Client: The target is a DUF1330 domain-containing protein from Enterobacteriaceae: MLHDKSAYLVGNFTITNPLLMKEYLAQAGPLVQTFGGKMVLSTDALKPLEGSAQAVFIIIQFPDMEKASSFYQSEEYAPVKQLRIEATTGGFLALTDDQSAHN

The starting nanobody, numbered sequentially along its chain, is: QVQLVESGGGLVQAGDSLRVSCAGSGFFFSFYTMGWFRQAPGKEREFVASISRRGSTEYADSVRGRFTISRDNAESMMYLQMNSLKPEDTAVYYCAASLDLSGRLLRPESADYWGQGTQVTVSS

Structure prediction before any mutation:
Amino acid sequence: MLHDKSAYLVGNFTITNPLLMKEYLAQAGPLVQTFGGKMVLSTDALKPLEGSAQAVFIIIQFPDMEKASSFYQSEEYAPVKQLRIEATTGGFLALTDDQSAHN
Amino acid sequence: QVQLVESGGGLVQAGDSLRVSCAGSGFFFSFYTMGWFRQAPGKEREFVASISRRGSTEYADSVRGRFTISRDNAESMMYLQMNSLKPEDTAVYYCAASLDLSGRLLRPESADYWGQGTQVTVSS
């Protein structure tokens, strides 16, 4: 039986409202865990070498892409997502798997 | 659900060492400032030590040089190594977590989450 590939939610942003970001993290943490997600990298000191990027960089690992997509699209996350959008600027949020993880 | 679970408390003799641990779950552990507080019978809960998400530490004067706080973000664990224990260190030790804007956790009112506590008793 082959294992499903892990999926990764990758975020890059600048925090513009720390109090609202605190509210976001308090609600998002338990929800991410419900979908099997785990923060595997976080920094507020990303150093861009080429191109542009924001200072906060995070990677959350999920068991597979279905779990990651279900988290992002869930009814429970929708209002929580708005907190993050209002608390941050710039950058991106993206989902990916690890294409190097094949036989 | 957010949980903080302390362990490692016990009865020891003055001069002994003890290590207490705190396991965190249900929140993004690596974003939180973590800390230890303690409460002796009949006294208010008091600050012992804190450690920021980047590892910067602060200690109460009464424990500085004897206690060492540490964290393992990959395992969502925080530790308190307590050396040269004194009877005055007898208390229930509580794990605390905070998303304080300053990255400091020096007062009980700043904590967002609390553990249930572990008893440390130091006999003379």

Consultant: All structures and outcomes here are computed predictions, with no laboratory measurement behind them.

Client: Should the design with D112Y and Y113I in CDR3 be considered a predicted gain in binding?

Consultant: No, it is predicted to lose heavily, so the starting sequence stays as the working design. Binder Asp112 forms a salt bridge with target Lys22, while binder Tyr113 only grazes target Ala26. After the replacements, no reliable pose emerges. Losing the charge pair is a plausible cause, but the two effects can't be separated.

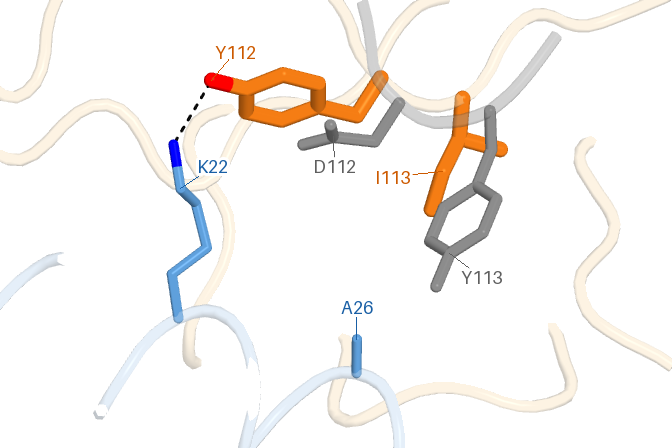
D112Y and Y113I near target Lys22 and Ala26, with old side chains in gray, new ones in orange and target residues in blue. Each close-up shows one of several predicted models, with close polar atoms joined by dashes; only those that persist from model to model count as bonds in the text.

Client: Suppose I claim that L101V, in CDR3, makes a better predicted binder than the working design. Do you agree?

Consultant: I disagree; it comes out about equal and isn't kept. Binder Leu101 rests against Pro18 in a target helix, and valine does the same. The shorter hydrophobic side chain seems sufficient for that contact.

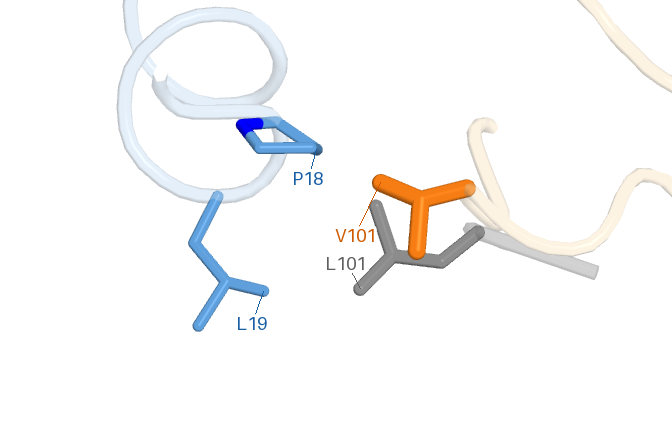
L101V beside target Pro18 and Leu19.

Client: Do F28E and Y32K, in CDR1, make the binder less effective?

Consultant: Yes, far less effective in the prediction, with no dependable pose. Binder Phe28 nestles among the target's helical Leu25, Ala28, Gly29 and Val32 and its strand residues Met39 and Ile60. Glutamate would put a charge into that nonpolar pocket, which is probably costly. However, binder Tyr32, which brushes target Ala26, also changes and may share the blame.

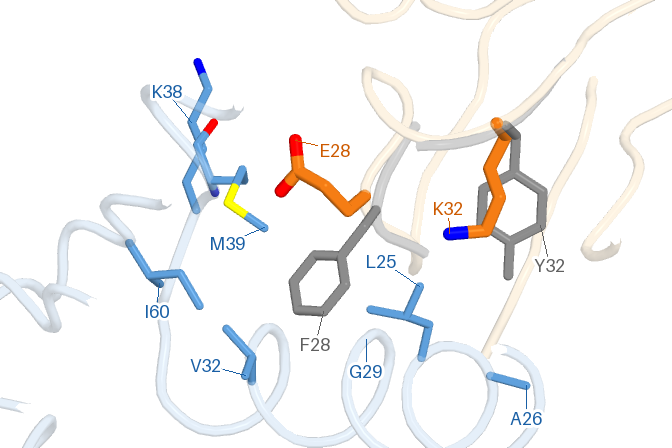
F28E and Y32K laid onto the earlier design's pose, near target Leu25, Ala26, Val32, Met39 and Ile60.

Client: Compared with the working design, does S30G in CDR1, with L99A and S102T in CDR3, improve binding?

Consultant: Yes, predicted binding improves, and this becomes the working design. Binder Gly30 gives up serine's hydrogen bond to target Ser42, and Ala99 only skims target Lys22 and Leu25, where leucine sat snugly. Binder Thr102 leans on target Pro18, whereas serine had no steady partner.

Elsewhere, binder Phe31 trades target Ser42 for Val56, binder Leu101 reaches target Ile15, and binder Arg54 gains a hydrogen bond to the backbone of target Asp44. The backbone of binder Gly26 loses its bond to target Gln33. Smaller side chains may let the loops settle differently, but no single replacement can take the credit.

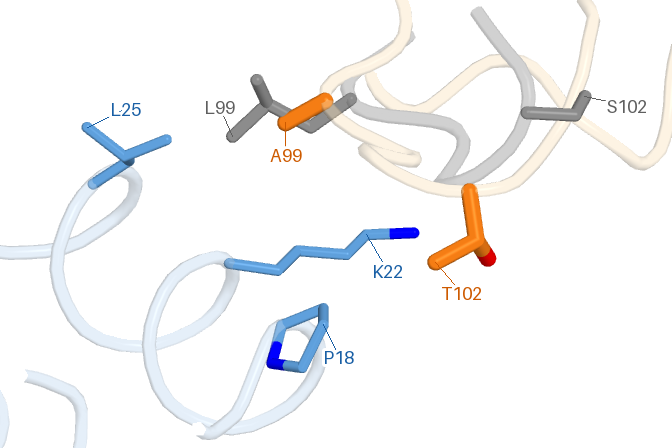
L99A and S102T beside target Pro18, Lys22 and Leu25.

Client: Is binding preserved with G30D and L101R?

Consultant: No, it is predicted to fall sharply, and the binder can't be placed with confidence. Binder Leu101 lies against the nonpolar target residues Ile15, Pro18 and Met21, a poor setting for arginine's charge. Aspartate adds bulk and charge where binder Gly30 just reaches target Ser42. Either could be responsible.

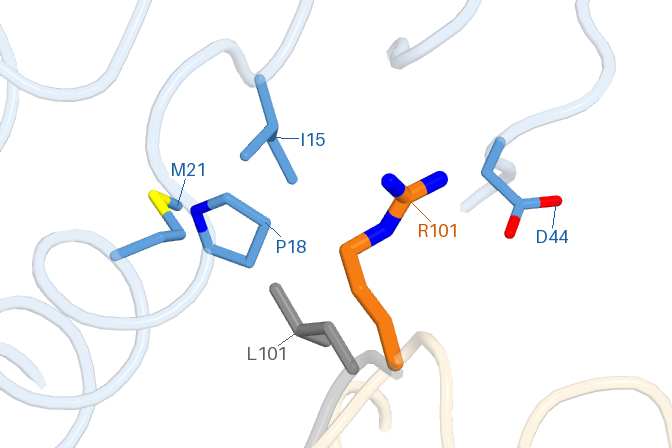
L101R with target Ile15, Pro18, Met21 and Asp44.

Client: Would F27H, in CDR1, count as a gain in binding?

Consultant: No, the prediction is a large loss, with no credible pose. Binder Phe27 makes only glancing contact with target Gly29, so the contacts don't explain this. Perhaps its ring supports the shape of CDR1 in a way the more polar histidine cannot.

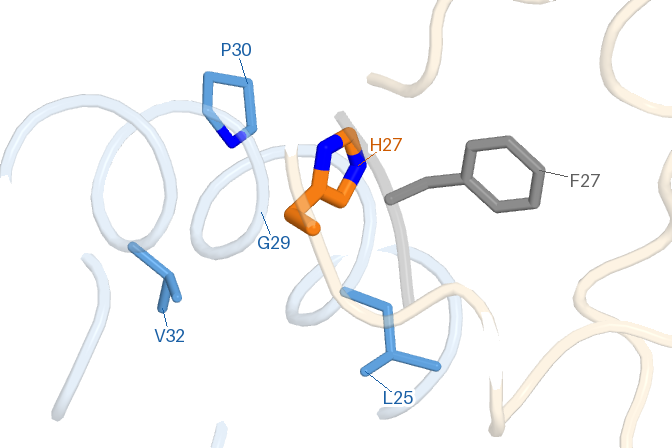
F27H near target Leu25, Gly29, Pro30 and Val32.

Client: My claim is that S110T, in CDR3, beats the working design. Agree or disagree?

Consultant: Agree, it is predicted to bind better, and it is carried forward. Binder Ser110 has no lasting target contact, and threonine only brushes target Lys22. Meanwhile, binder Arg53 settles against target Asp44, and binder Leu101 lets go of target Ile15. These modest changes don't clearly account for the gain; threonine's branched side chain might steady the loop.

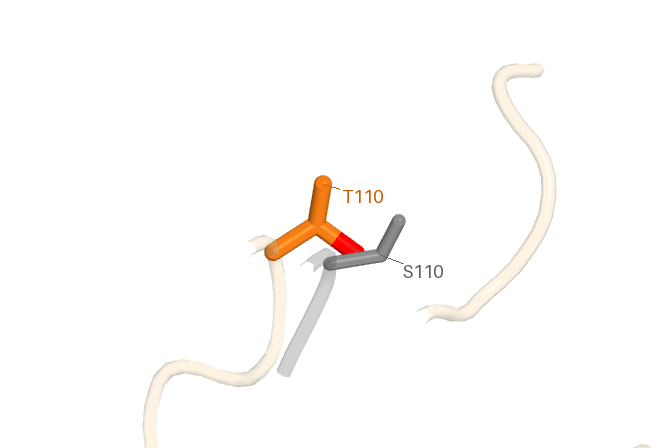
S110T, with no target residue close enough to be drawn.

Client: Do G26E, F28L and A99G together weaken the binder?

Consultant: Yes, greatly in the prediction, leaving no trustworthy pose. Binder Gly26 skirts target Gly29, Pro30 and Gln33, where glutamate may not fit. Leucine at binder position 28 stays hydrophobic but may fill the pocket less well than a flat ring. Glycine at 99 removes the methyl near target Lys22 and Leu25 and may loosen CDR3. Their separate effects are unknown.

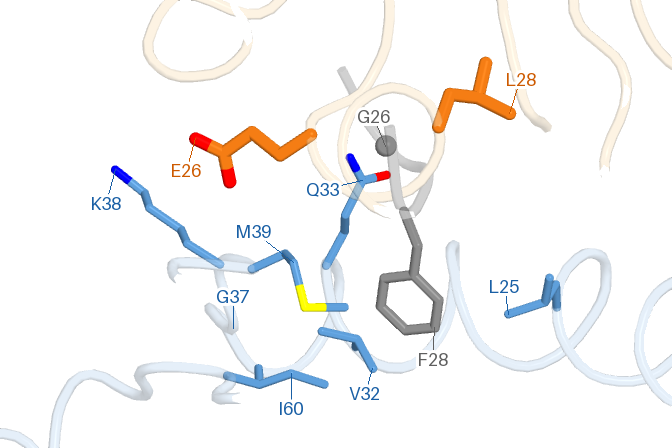
F28L and G26E near target Leu25, Val32, Gln33, Met39 and Ile60.

Client: Against the working design, does Y32G improve binding?

Consultant: No, predicted binding declines steeply, and no convincing pose remains. Binder Tyr32 has only light contact with target Leu25 and Ala26, yet replacing it is enough by itself. I infer that the ring braces the binding loops, and that flexible glycine can't provide that support.

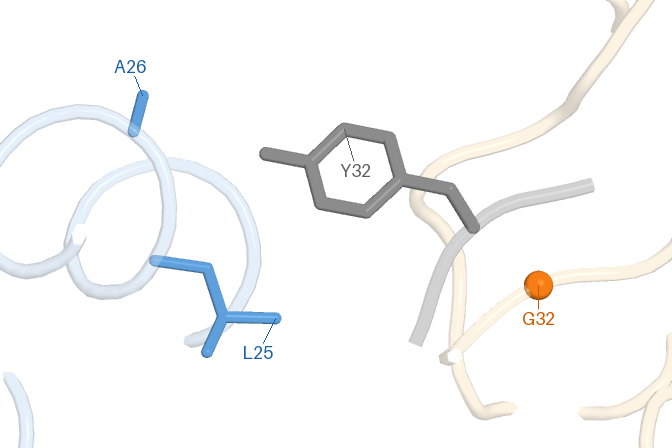
Y32G beside target Leu25 and Ala26.

Client: Does binding survive Y32V, L101E and D112Y?

Consultant: No, it is much reduced in the prediction, and the pose is uncertain. The binder loses the Tyr32 ring near target Leu25 and Ala26, gains a charge where Leu101 meets target Pro18 and Met21, and gives up the salt bridge from Asp112 to target Lys22. Each is a plausible liability, but none is isolated.

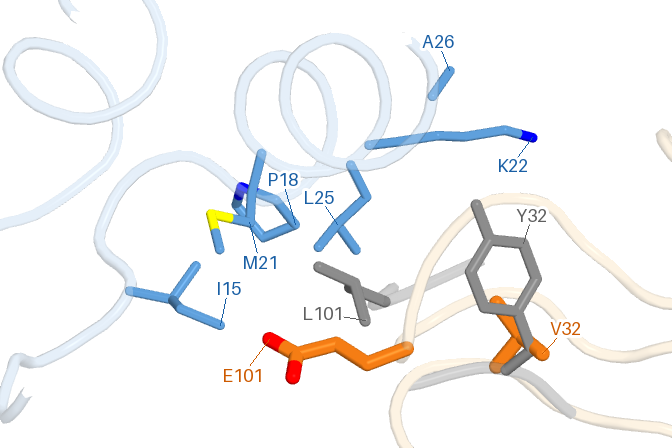
L101E and Y32V laid onto the earlier design's pose, near target Pro18, Met21, Lys22, Leu25 and Ala26.

Client: Should L101V with R104A, both in CDR3, be considered a gain?

Consultant: Yes, it gains predicted binding and becomes the working design. Binder Leu101 contacts target Pro18 and Met21, whereas Val101 sits further along the helix against Met21, Lys22 and Leu25. Neither arginine nor alanine at binder position 104 has a steady target contact. L101V alone was neutral in the starting design, so the gain may come from R104A acting indirectly, from valine suiting the altered loop, or from both.

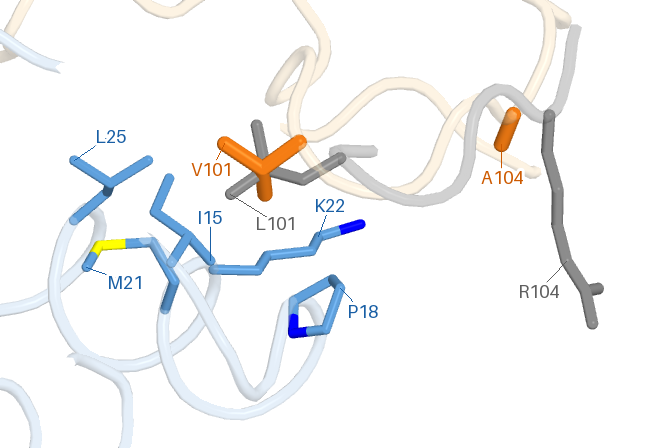
L101V and R104A with target Ile15, Pro18, Met21, Lys22 and Leu25.

Client: Say I claim that D112E makes a better binder. Do you agree?

Consultant: I disagree; the prediction is about level, so the binder keeps Asp112. Its salt bridge to target Lys22 gives way to a simple close contact with glutamate. That exact bridge therefore seems dispensable, at least while a negative charge stays nearby.

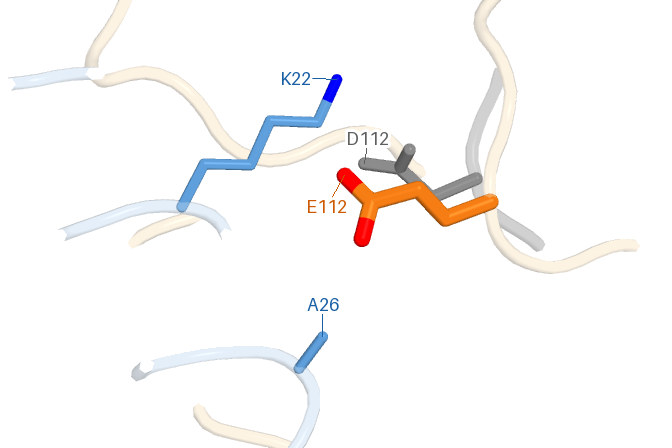
D112E beside target Lys22 and Ala26.

Client: Do G26K and the CDR2 replacement R54M make the binder less effective?

Consultant: Yes, it is predicted to be much less effective, with no reliable placement. Methionine can't reproduce the salt bridge from binder Arg54 to Asp44 in a target loop. Lysine also puts a long, charged side chain where binder Gly26 passes target Gly29, Pro30 and Gln33. Either or both may matter.

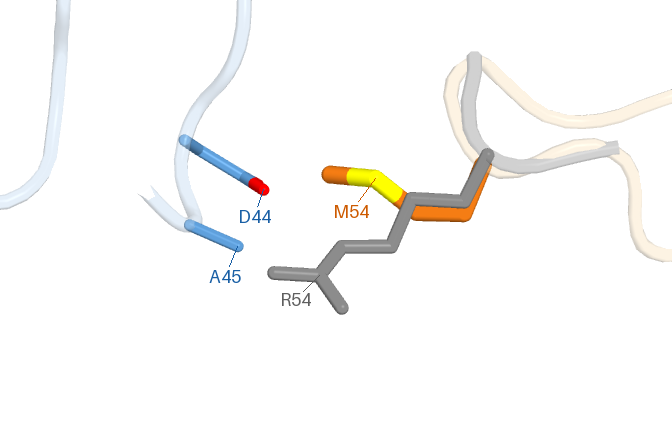
R54M laid onto the earlier design's pose, beside target Asp44 and Ala45.

Client: Compared with the working design, is binding improved by G26N, F28Y and V101I?

Consultant: No, predicted binding drops a long way, and the pose shifts. Binder Tyr28 meets target Gly29 and Gln33 instead of filling the pocket, and binder Asn26 grazes target Ala26 and Pro30. Binder Ile101 contacts target Ile15 in place of Met21, Lys22 and Leu25. Binder Phe31 also loses target Val56, and binder Thr102 loses target Pro18. The pocket may not accept tyrosine's hydroxyl, though the other replacements could drive the shift.

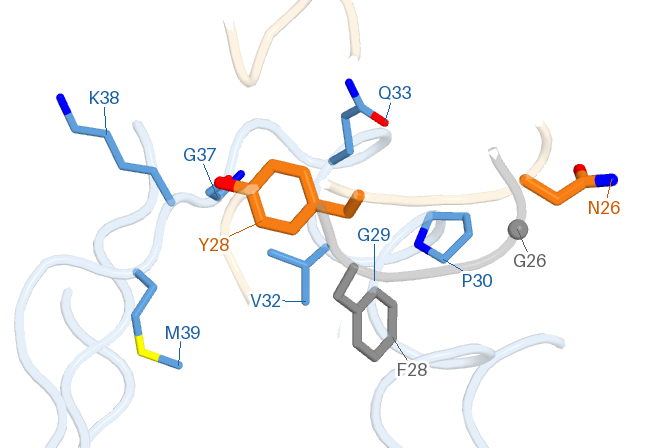
F28Y and G26N, with the old binder laid onto the new pose, near target Gly29, Pro30, Val32, Gln33 and Met39.

Client: Is binding preserved with F28Y, G30Q and A99Q?

Consultant: No, a large reduction is predicted, without a dependable pose. Tyrosine again adds a hydroxyl to the binder's pocket-filling ring. Glutamines replace binder Gly30, near target Ser42, and Ala99, which now rests against target Lys22. Crowding is possible, although leucine was accommodated at 99 in the starting design, so size alone is a doubtful explanation there.

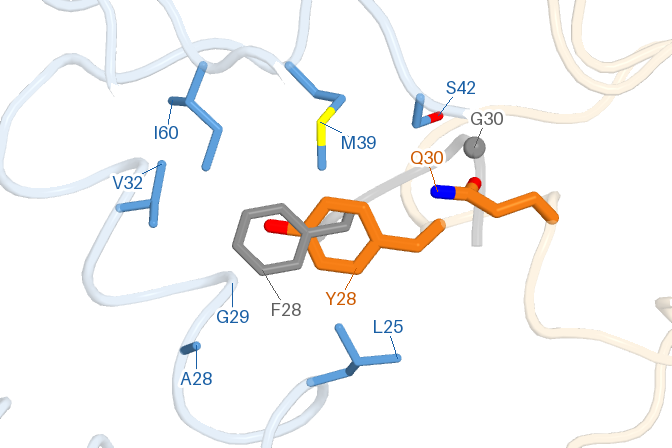
F28Y and G30Q near target Leu25, Val32, Met39, Ser42 and Ile60.

Client: Would G30A with Y32K count as a gain in binding?

Consultant: No, predicted binding is far worse, and no pose is convincing. Alanine adds only a methyl near target Ser42, at a binder position that once held serine. Lysine removes the binder's Tyr32 ring beside target Leu25 and Ala26. Given the result for Y32G, I suspect Y32K more, though this pair can't prove it.

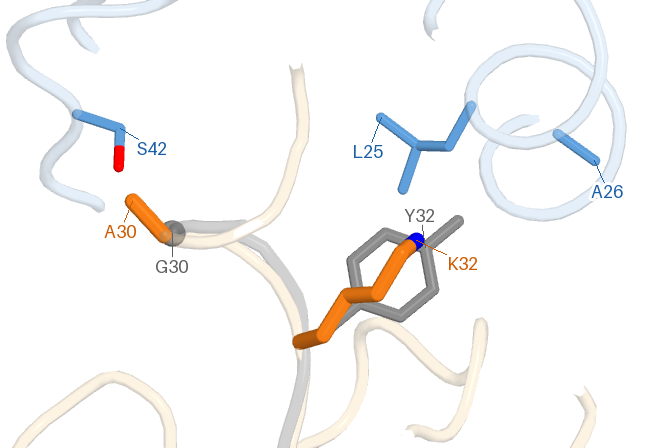
Y32K and G30A laid onto the earlier design's pose, near target Leu25, Ala26 and Ser42.

Client: Which design is best overall?

Consultant: The one carrying S30G, L99A, L101V, S102T, R104A and S110T. It is predicted to bind far better than the starting nanobody, with a confidently modelled interface: QVQLVESGGGLVQAGDSLRVSCAGSGFFFGFYTMGWFRQAPGKEREFVASISRRGSTEYADSVRGRFTISRDNAESMMYLQMNSLKPEDTAVYYCAASADVTGALLRPETADYWGQGTQVTVSS

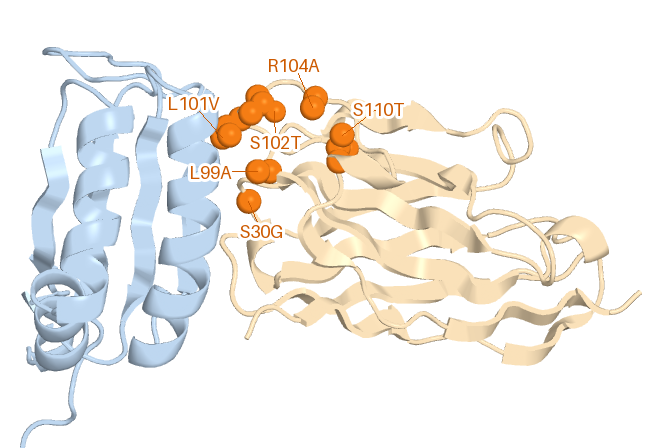
The whole final complex, with the target in pale blue, the binder in pale orange and side chains that differ from the start as orange spheres.

Client: What does this target want from a binder?

Consultant: The predictions favor a hydrophobic center supplied by CDR1. Binder Phe28 fills the pocket around target Leu25, Val32, Met39 and Ile60, while binder Phe31 covers target Leu25, Met39, Val56 and Ile58. They also favor keeping the aromatic binder residues Phe27 and Tyr32, despite their light contacts.

Along the target helix from Pro18 to Leu25, the favored combination is compact and uncharged: binder Ala99, Val101 and Thr102. Threonine is preferred to serine at binder position 110, and the best design has Gly30 and Ala104, though their individual value is unknown. Around this center, binder Arg53 and Arg54 meet target Asp44, an acidic residue at binder position 112 faces target Lys22, and the backbone of framework Ala74 hydrogen-bonds to target Lys38.

The clearest things to avoid are the binder replacements F27H and Y32G. Designs that replace binder Gly26, Phe28 or Arg54, enlarge Gly30 or put a charge at 101 also fare badly in the predictions, though always with other replacements alongside.